The target is a DUF1707 domain-containing protein from Streptomonospora: MEQPPTPGPRKRVSDAEREETAKHLGDAFAEGRLDLEEFDRRNTAAHEAVFDDELRDLVTDLPAPGEGAATPHRRSPAVEEDVVELFTEMATLRRRGDWAVPRRLRVSSRYGGVRLDMGEATIRHPVVEIELAVHAAGTLLVLPEGATANVDELRTKYANVYSKVAAAPRSDAVHFVVRGETYAGSVRIRYARGRKR

The starting binder is a nanobody (VHH): QVQLQESGGGLVQAGGSLRLSCAASGSIDSDYIMTWYRQAPGKQREWVATMTAGGKAIYASSVEGRFTLSRDNAKNTVYLQMNSLKPEDTAVYYCNLFDFNGEYWGQGTQVTVSS

Co-folded model of the target and the binder:
Amino acid sequence: MEQPPTPGPRKRVSDAEREETAKHLGDAFAEGRLDLEEFDRRNTAAHEAVFDDELRDLVTDLPAPGEGAATPHRRSPAVEEDVVELFTEMATLRRRGDWAVPRRLRVSSRYGGVRLDMGEATIRHPVVEIELAVHAAGTLLVLPEGATANVDELRTKYANVYSKVAAAPRSDAVHFVVRGETYAGSVRIRYARGRKR
Amino acid sequence: QVQLQESGGGLVQAGGSLRLSCAASGSIDSDYIMTWYRQAPGKQREWVATMTAGGKAIYASSVEGRFTLSRDNAKNTVYLQMNSLKPEDTAVYYCNLFDFNGEYWGQGTQVTVSS
């Protein structure tokens, strides 16, 4: 018969310790280890914590700090040939011009903005999936004219999705499925603008 | 091109108040989103508050009840009223404007709260 562990002595935490835990939670959210609701709950609790065990309990099920972008995650996508993963910590992730859009694009941003301009891009797939994990920055998606985008599986917290593109798929046009999670940074979707004169 | 100008930062004693302004110039859509972020030295950027496109203000839990957003659409300016300031509010405060043309950042304004 096992009993719960006896709580040890508690120490008050500093502002720096609260911020370090919040950073750890933000990294976990950006890496897809926490969904939006769990991230929001834990992030709020981290900012309100008074004692060291309160902070520790928020991250016990997460990898130690620094196990992020260098992990074998890049090797896992070899199962799907046309999957591209993009990550930024602070710089704007930008794609424009004649770039090749993969079938699945996973975009993770810690604090950098995301601007994907697909107006002149090469798109060889009838359906393109865009998975977002964006924290504290905006995402702008610019689609080729005639394309459609579904955003029903995109979850946002402290942010909104603003789309000016048609939602219903068409058999003769590229359809974008935008999903994933954002925190404190809105998503805007529009068509590419012709440079009419 | 859109340019953002923050102002209103400075040194203040704990318990004091400051009002930050973020004024946008250039061609912007009327449905813009304005967000304040802050970053202390050696720390990651933190979300502070957002004025949504519909004009609703939302706040991070660490500042709710102490900070208030307001907007002056005639001047394309958003204000952050910061009351009951604490030393942990010390940071560079950045405004961010996001419309359908793009996302724009100010250069930042320093807020320092002494104990």
């Amino acid at each position: 018969m096992e009993q719960p562990p006896t709580p040890g002595p508690r120490k008050r935490v500093s502002d720096a310790e609260r911020e370090e835990t919040a950073k750890h939670l933000g990294d976990a959210f950006a890496e897809g280890r926490l969904d939006l609701e769990e991230f929001d709950r834990r992030n709020t609790a981290a900012h309100e914590a008074v004692f060291d065990d309160e902070l520790r309990d928020l991250v016990t099920d997460l990898p130690a700090p620094g196990e992020g972008a260098a992990t074998p995650h890049r090797r896992s996508p070899a199962v799907e040939e046309d999957v591209v993963e993009l990550f930024t910590e602070m710089a704007t992730l930008r794609r424009r011009g004649d770039w090749a859009v993969p079938r699945r694009l996973r975009v993770s941003s810690r604090y950098g903005g995301v601007r994907l301009d697909m107006g002149e891009a090469t798109i060889r797939h009838p359906v393109v999936e865009i998975e977002l994990a964006v924290h504290a920055a905006g995402t702008l998606l610019v689609l080729p004219e005639g394309a459609t985008a579904n955003v029903d599986e995109l979850r946002t917290k402290y942010a909104n999705v603003y789309s000016k593109v048609a939602a219903a798929p068409r058999s003769d046009a590229v359809h974008f499925v935008v999903r994933g999670e954002t925190y404190a940074g809105s998503v805007r979707i529009r068509y590419a603008r012709g440079r009419k004169r | 091109q859109v340019q953002l100008q923050e102002s209103g930062g400075g040194l203040v004693q704990a318990g004091g108040s400051l009002r930050l302004s973020c004024a946008a110039s250039g061609s912007i859509d009327s449905d813009y989103i304005m967000t304040w972020y802050r970053q202390a030295p050696g720390k990651q950027r933190e979300w502070v508050a957002t004025m949504t496109a519909g004009g609703k203000a939302i706040y991070a839990s660490s500042v709710e009840g102490r900070f208030t957003l307001s907007r002056d659409n005639a001047k394309n300016t958003v204000y952050l009223q910061m009351n009951s300031l604490k030393p942990e509010d010390t940071a560079v405060y950045y405004c961010n404007l996001f419309d359908f043309n793009g996302e724009y950042w100010g250069q930042g304004t320093q807020v320092t709260v002494s104990s």

The site centres on target strands and loops bearing Tyr162, Ser186, Arg188, Arg190 and Arg193. All structures and binding effects here come from computation, not experiment. Numbering is sequential along each chain. Edits always refer to the binder, and each variant is compared with the template, the best design so far.

## Variant 1

Problem: What do p.Tyr32Leu in CDR1 and p.Glu103Tyr in CDR3 do to the starting design?

Solution: The variant is far less likely to bind, by the model. Originally, Tyr32 grazes target Arg188 and Glu103 hydrogen-bonds to the target's Gly138 backbone. The variant cannot be placed reliably, so its contacts offer no explanation.

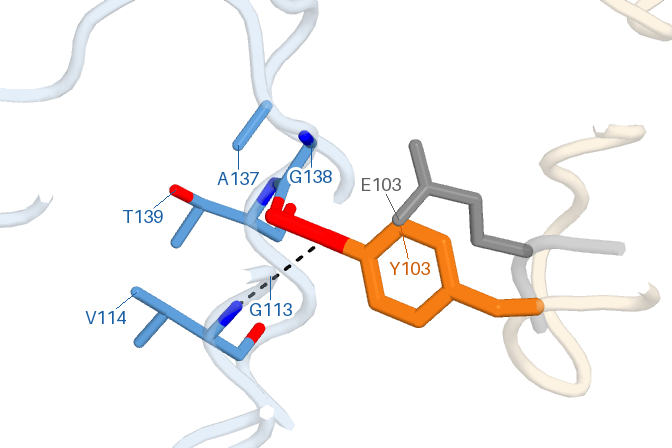
p.Glu103Tyr near target Gly113 and Gly138, with the old side chain gray, the new one orange and target residues blue. Dashes in these pictures mark polar contacts in a single prediction; the text goes by what most predictions agree on, which may be fewer bonds.

## Variant 2

Problem: How do p.Phe100Trp and p.Asn101Asp, both in CDR3, fare?

Solution: They are predicted to boost binding. Trp100 keeps phenylalanine's contacts with target Tyr162, Lys164, Arg188 and Arg190, losing Ile189. Asp101 trades hydrogen bonds to target Arg115 and Arg193 for salt bridges with Arg190 and Arg193. Matching their positive charge plausibly helps, though neither edit is isolated. This becomes the template.

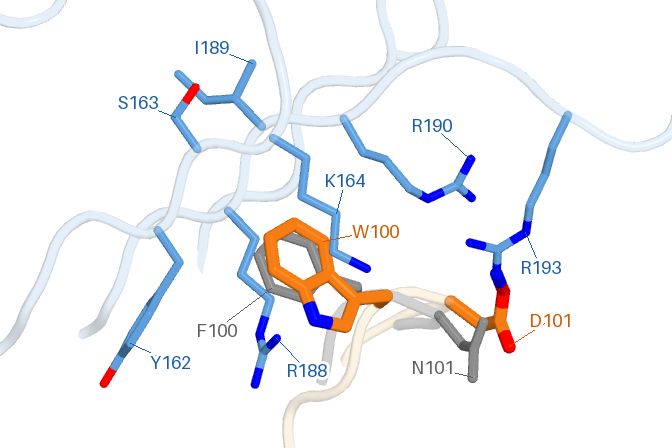
p.Phe100Trp and p.Asn101Asp with target Tyr162, Arg190 and Arg193.

## Variant 3

Problem: What follows from enlarging aromatic residues with p.Tyr32Trp in CDR1 and p.Phe98Tyr in CDR3?

Solution: Predicted binding diminishes sharply. Trp32, like tyrosine, only skims target Arg188. Tyr98 hydrogen-bonds to the target backbone at Val114 and Gly138 but gives up phenylalanine's contacts with Thr139, Leu140, Ser186 and Arg188. The binder moves, and either edit could be responsible.

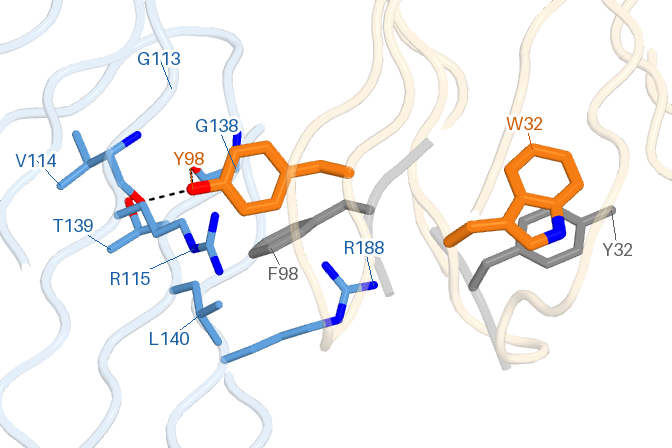
p.Phe98Tyr and p.Tyr32Trp with target Val114, Gly138 and Arg188.

## Variant 4

Problem: How does p.Ile33Leu in CDR1 combine with p.Asp101Glu in CDR3?

Solution: By the model, this variant is much less likely to bind. Glu101 preserves the salt bridges to target Arg190 and Arg193. However, Ile33 rests against target Tyr162 and Arg188, while Leu33 finds no lasting partner. The binder shifts, and its Ala53 loses a hydrogen bond to Tyr162. Leucine's different branching may fit poorly.

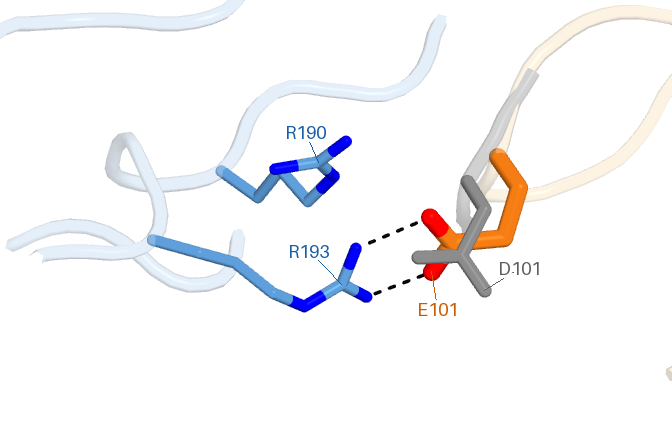
p.Asp101Glu with target Arg190 and Arg193.

## Variant 5

Problem: What if p.Asp101Glu is paired with p.Ile33Asp?

Solution: The variant is more likely to bind, by the model. As the binder resettles, Asp33 replaces isoleucine's nonpolar contacts with a salt bridge to target Arg188 and hydrogen bonds to the side chain and backbone of Ser186. Glu101 keeps its salt bridges and adds a backbone hydrogen bond to target Arg115.

Only position 33 differs from variant 4, so aspartate outperforms leucine there, probably by satisfying these polar partners. Both edits enter the template.

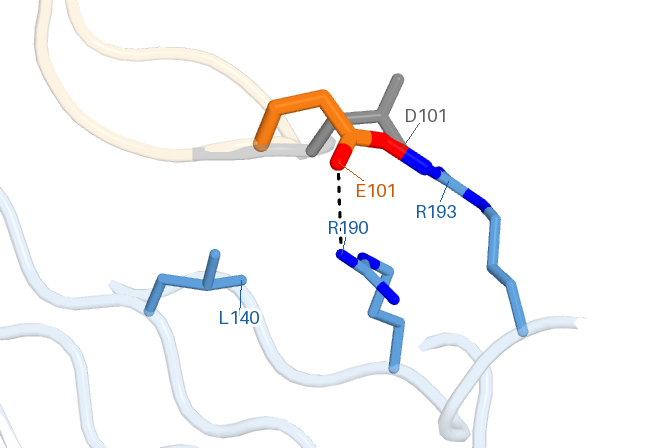
p.Asp101Glu with target Leu140, Arg190 and Arg193.

## Variant 6

Problem: What is the effect of p.Tyr32Ala with p.Asp33Gln in CDR1?

Solution: The pair is predicted to diminish binding. Position 32 remains marginal to target Arg188. Gln33 retains the hydrogen bonds to target Ser186 but, being neutral, loses the Arg188 salt bridge. Charge seems to matter, although removing the Tyr32 ring may also cost something.

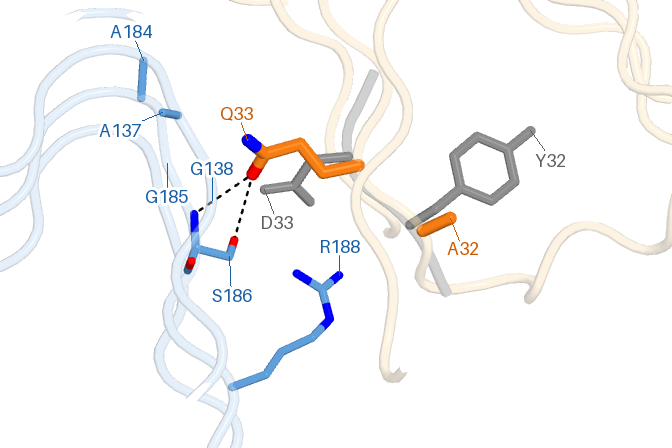
p.Asp33Gln and p.Tyr32Ala with target Gly185, Ser186 and Arg188.

## Variant 7

Problem: How does CDR3 respond to p.Asp99His and p.Gly102Ser?

Solution: Binding becomes far less likely, by the model. Old and new residues alike make only glancing contact, around target Arg115 and Arg188, so contacts do not explain the drop. The loop's shape may depend on Asp99 or on glycine's backbone freedom.

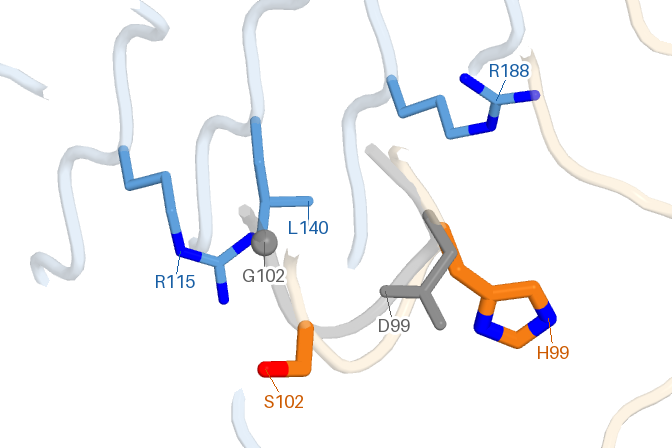
p.Gly102Ser and p.Asp99His with target Arg115, Leu140 and Arg188.

## Variant 8

Problem: What happens with p.Ile58Leu in CDR2 and the shortening edit p.Glu101Asp?

Solution: These edits diminish predicted binding. Leu58 still meets target Tyr158 but loses Ala184. Asp101 keeps the salt bridge to target Arg193 while losing Arg190 and Arg115. Aspartate reaches Arg190 in variant 2, so any advantage of glutamate's length probably depends on how the binder sits. Either edit may contribute.

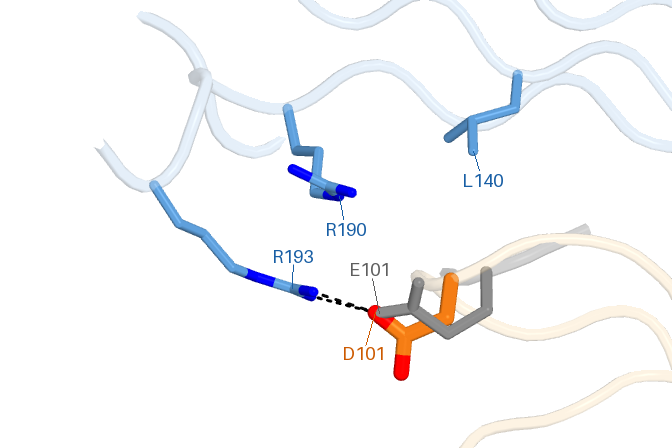
p.Glu101Asp with target Arg190 and Arg193.

## Variant 9

Problem: What comes of p.Ala57Ile in CDR2 with the reversion p.Trp100Phe?

Solution: Predicted binding is essentially unchanged, and the template stays. Neither residue at 57 engages the target steadily. Phe100 retains tryptophan's contacts except target Ile189. Either ring seems adequate, which hints that the new charge matters more in variant 2.

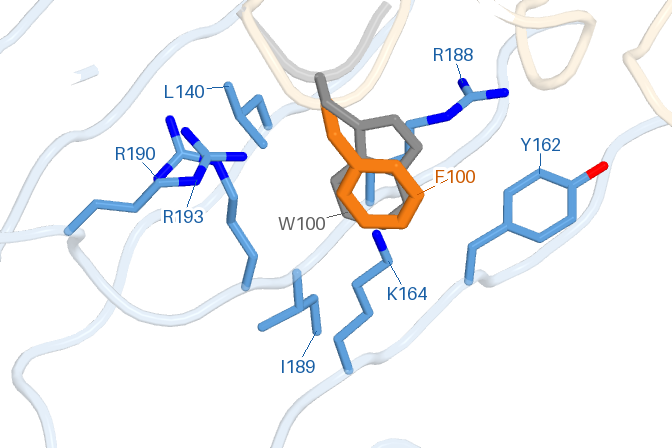
p.Trp100Phe with target Tyr162, Lys164, Arg188 and Arg190.

## Variant 10

Problem: How does p.Phe98Tyr fare alongside p.Asp31Asn in CDR1?

Solution: The variant is about as likely to bind as the template, by the model, and is not kept. Asn31 swaps a salt bridge to target Arg188 for a hydrogen bond and touches Tyr162. Tyr98 keeps phenylalanine's contacts with target Gly138, Thr139 and Leu140, adding hydrogen bonds to the Val114 and Leu140 backbones. Tyrosine can therefore fit, so the drop in variant 3 may reflect Trp32 or the earlier template.

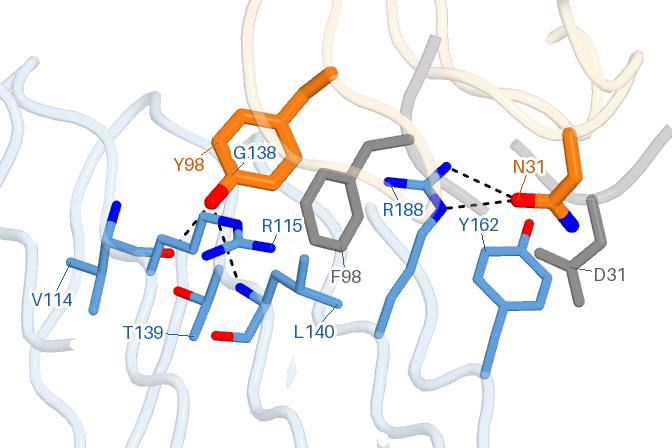
p.Phe98Tyr and p.Asp31Asn with target Val114, Leu140, Tyr162 and Arg188.

## Variant 11

Problem: What does adding bulk to CDR3 with p.Gly102Leu and p.Glu103Tyr do?

Solution: It is predicted to diminish binding greatly. Leu102, like glycine, hardly meets the target. Tyr103 gives up glutamate's hydrogen bonds to target Thr92 and Gly113, instead lying against Gly113 and bonding to the Gly138 backbone. The binder moves, and its Asp33 loses hold of the target's Ser186 backbone. Both edits may disturb the loop.

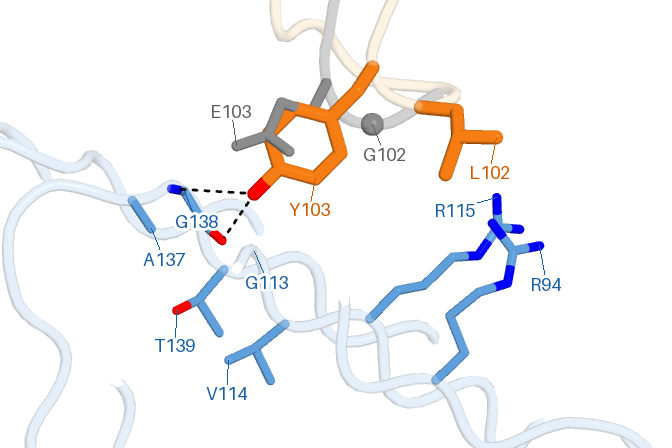
p.Glu103Tyr and p.Gly102Leu with target Gly113, Arg115 and Gly138.

## Variant 12

Problem: What results from p.Asp33Pro with p.Gly102Ser?

Solution: The model rates this variant far less likely to bind. Pro33 can offer neither aspartate's hydrogen bonds to target Ser186 nor its salt bridge to Arg188, and the binder repositions. Ser102 merely brushes target Arg115 but also appears in variant 7, so both edits are suspect.

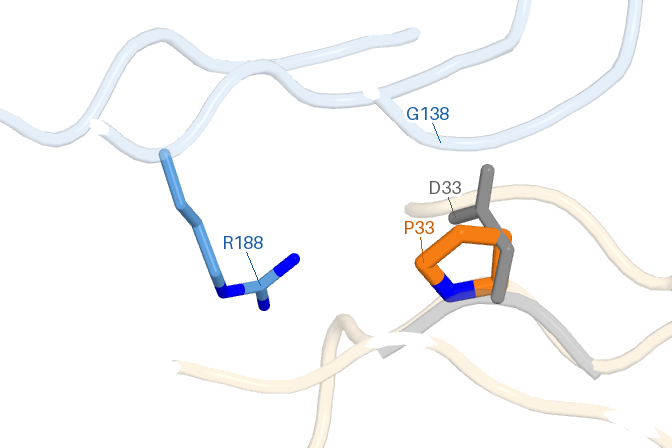
p.Asp33Pro with target Gly138 and Arg188, the old binder laid onto the new pose.

## Variant 13

Problem: What happens when p.Asp33Ile and p.Trp100Phe restore the starting residues?

Solution: A large loss of binding is predicted. Phe100 keeps all of tryptophan's contacts. Ile33 again lies against target Tyr162 and Arg188, forfeiting the salt bridge and the Ser186 hydrogen bonds as the binder shifts. Since variant 9 tolerates Phe100, losing Asp33 is the likelier cause.

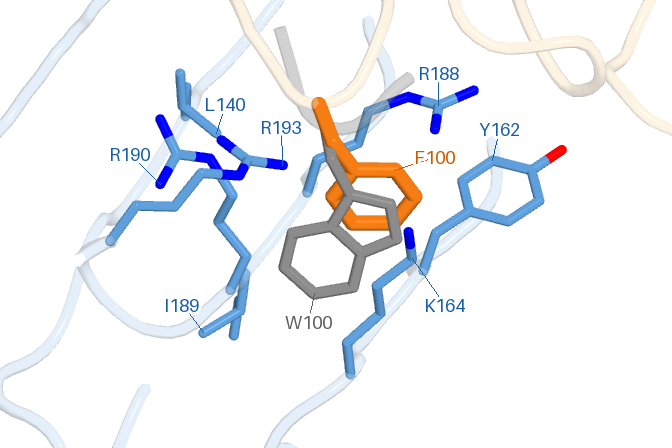
p.Trp100Phe with target Tyr162, Arg188, Ile189 and Arg190.

## Variant 14

Problem: How does p.Trp100Phe fare with p.Phe98Leu?

Solution: Together they are expected to diminish binding steeply. Phe100 again preserves the contacts. Leu98 leaves target Thr139 and Leu140 for Ser186 and Arg188, and the binder settles differently. Given variant 9, the probable cause is removing the flat ring that covers the target's Gly138 to Leu140 stretch.

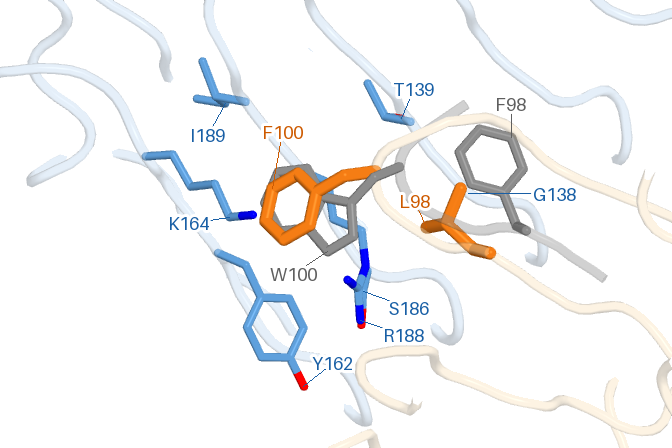
p.Trp100Phe and p.Phe98Leu with target Gly138, Thr139, Tyr162 and Arg188.

## Variant 15

Problem: What is the effect of p.Asp33Trp with p.Phe98Ala?

Solution: This variant is much less likely to bind, by the model. Trp33 hydrogen-bonds to target Tyr162 and leans on Ser186 and Arg188, but lacks aspartate's charge. Ala98 touches only target Arg188, leaving Gly138, Thr139 and Leu140, and the binder shifts. The new bulk at 33 apparently cannot offset these losses.

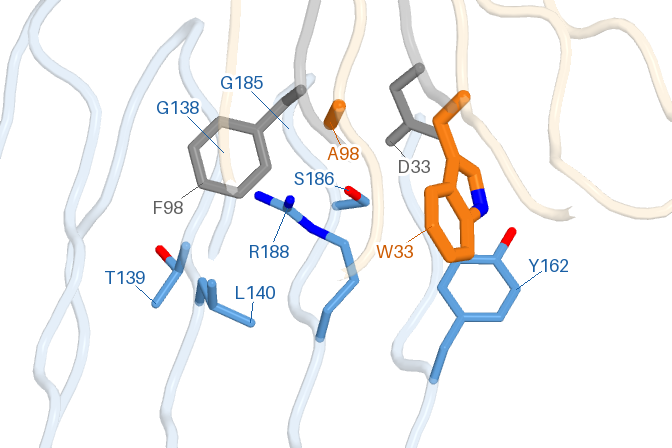
p.Phe98Ala and p.Asp33Trp with target Gly138, Leu140, Tyr162 and Arg188.

## What the target wants

The best design is variant 5, carrying p.Ile33Asp, p.Phe100Trp and p.Asn101Glu relative to the start: QVQLQESGGGLVQAGGSLRLSCAASGSIDSDYDMTWYRQAPGKQREWVATMTAGGKAIYASSVEGRFTLSRDNAKNTVYLQMNSLKPEDTAVYYCNLFDWEGEYWGQGTQVTVSS

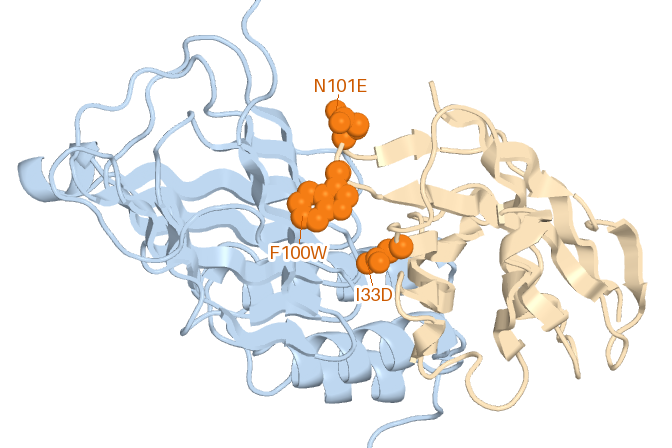
The final complex, target pale blue and binder pale orange, with side chains that differ from the start as orange spheres.

Its interface is modelled confidently, and by the model it is far more likely to bind than the starting design.

The predictions favor acidic binder residues facing the target's arginines: aspartate at 33 for Arg188 and nearby Ser186, and an acid at 101 for Arg190 and Arg193, with glutamate perhaps better in the final arrangement. Charge at 31 seems dispensable.

They also favor aromatic rings: phenylalanine or tyrosine at 98 over target Gly138 to Leu140, and tryptophan or phenylalanine at 100 against target Tyr162, Lys164 and Arg190. Binder Ile58 and the unedited framework residues Tyr37, Gln44, Arg45 and Trp47 extend the interface toward target Met90, Tyr111, Tyr158 and Ala184.

The predictions argue against uncharged residues at 33 and nonaromatic ones at 98. Binder Tyr32, Asp99, Gly102 and Glu103 are safest left alone: every variant replacing one loses predicted binding, although paired edits leave their individual roles uncertain.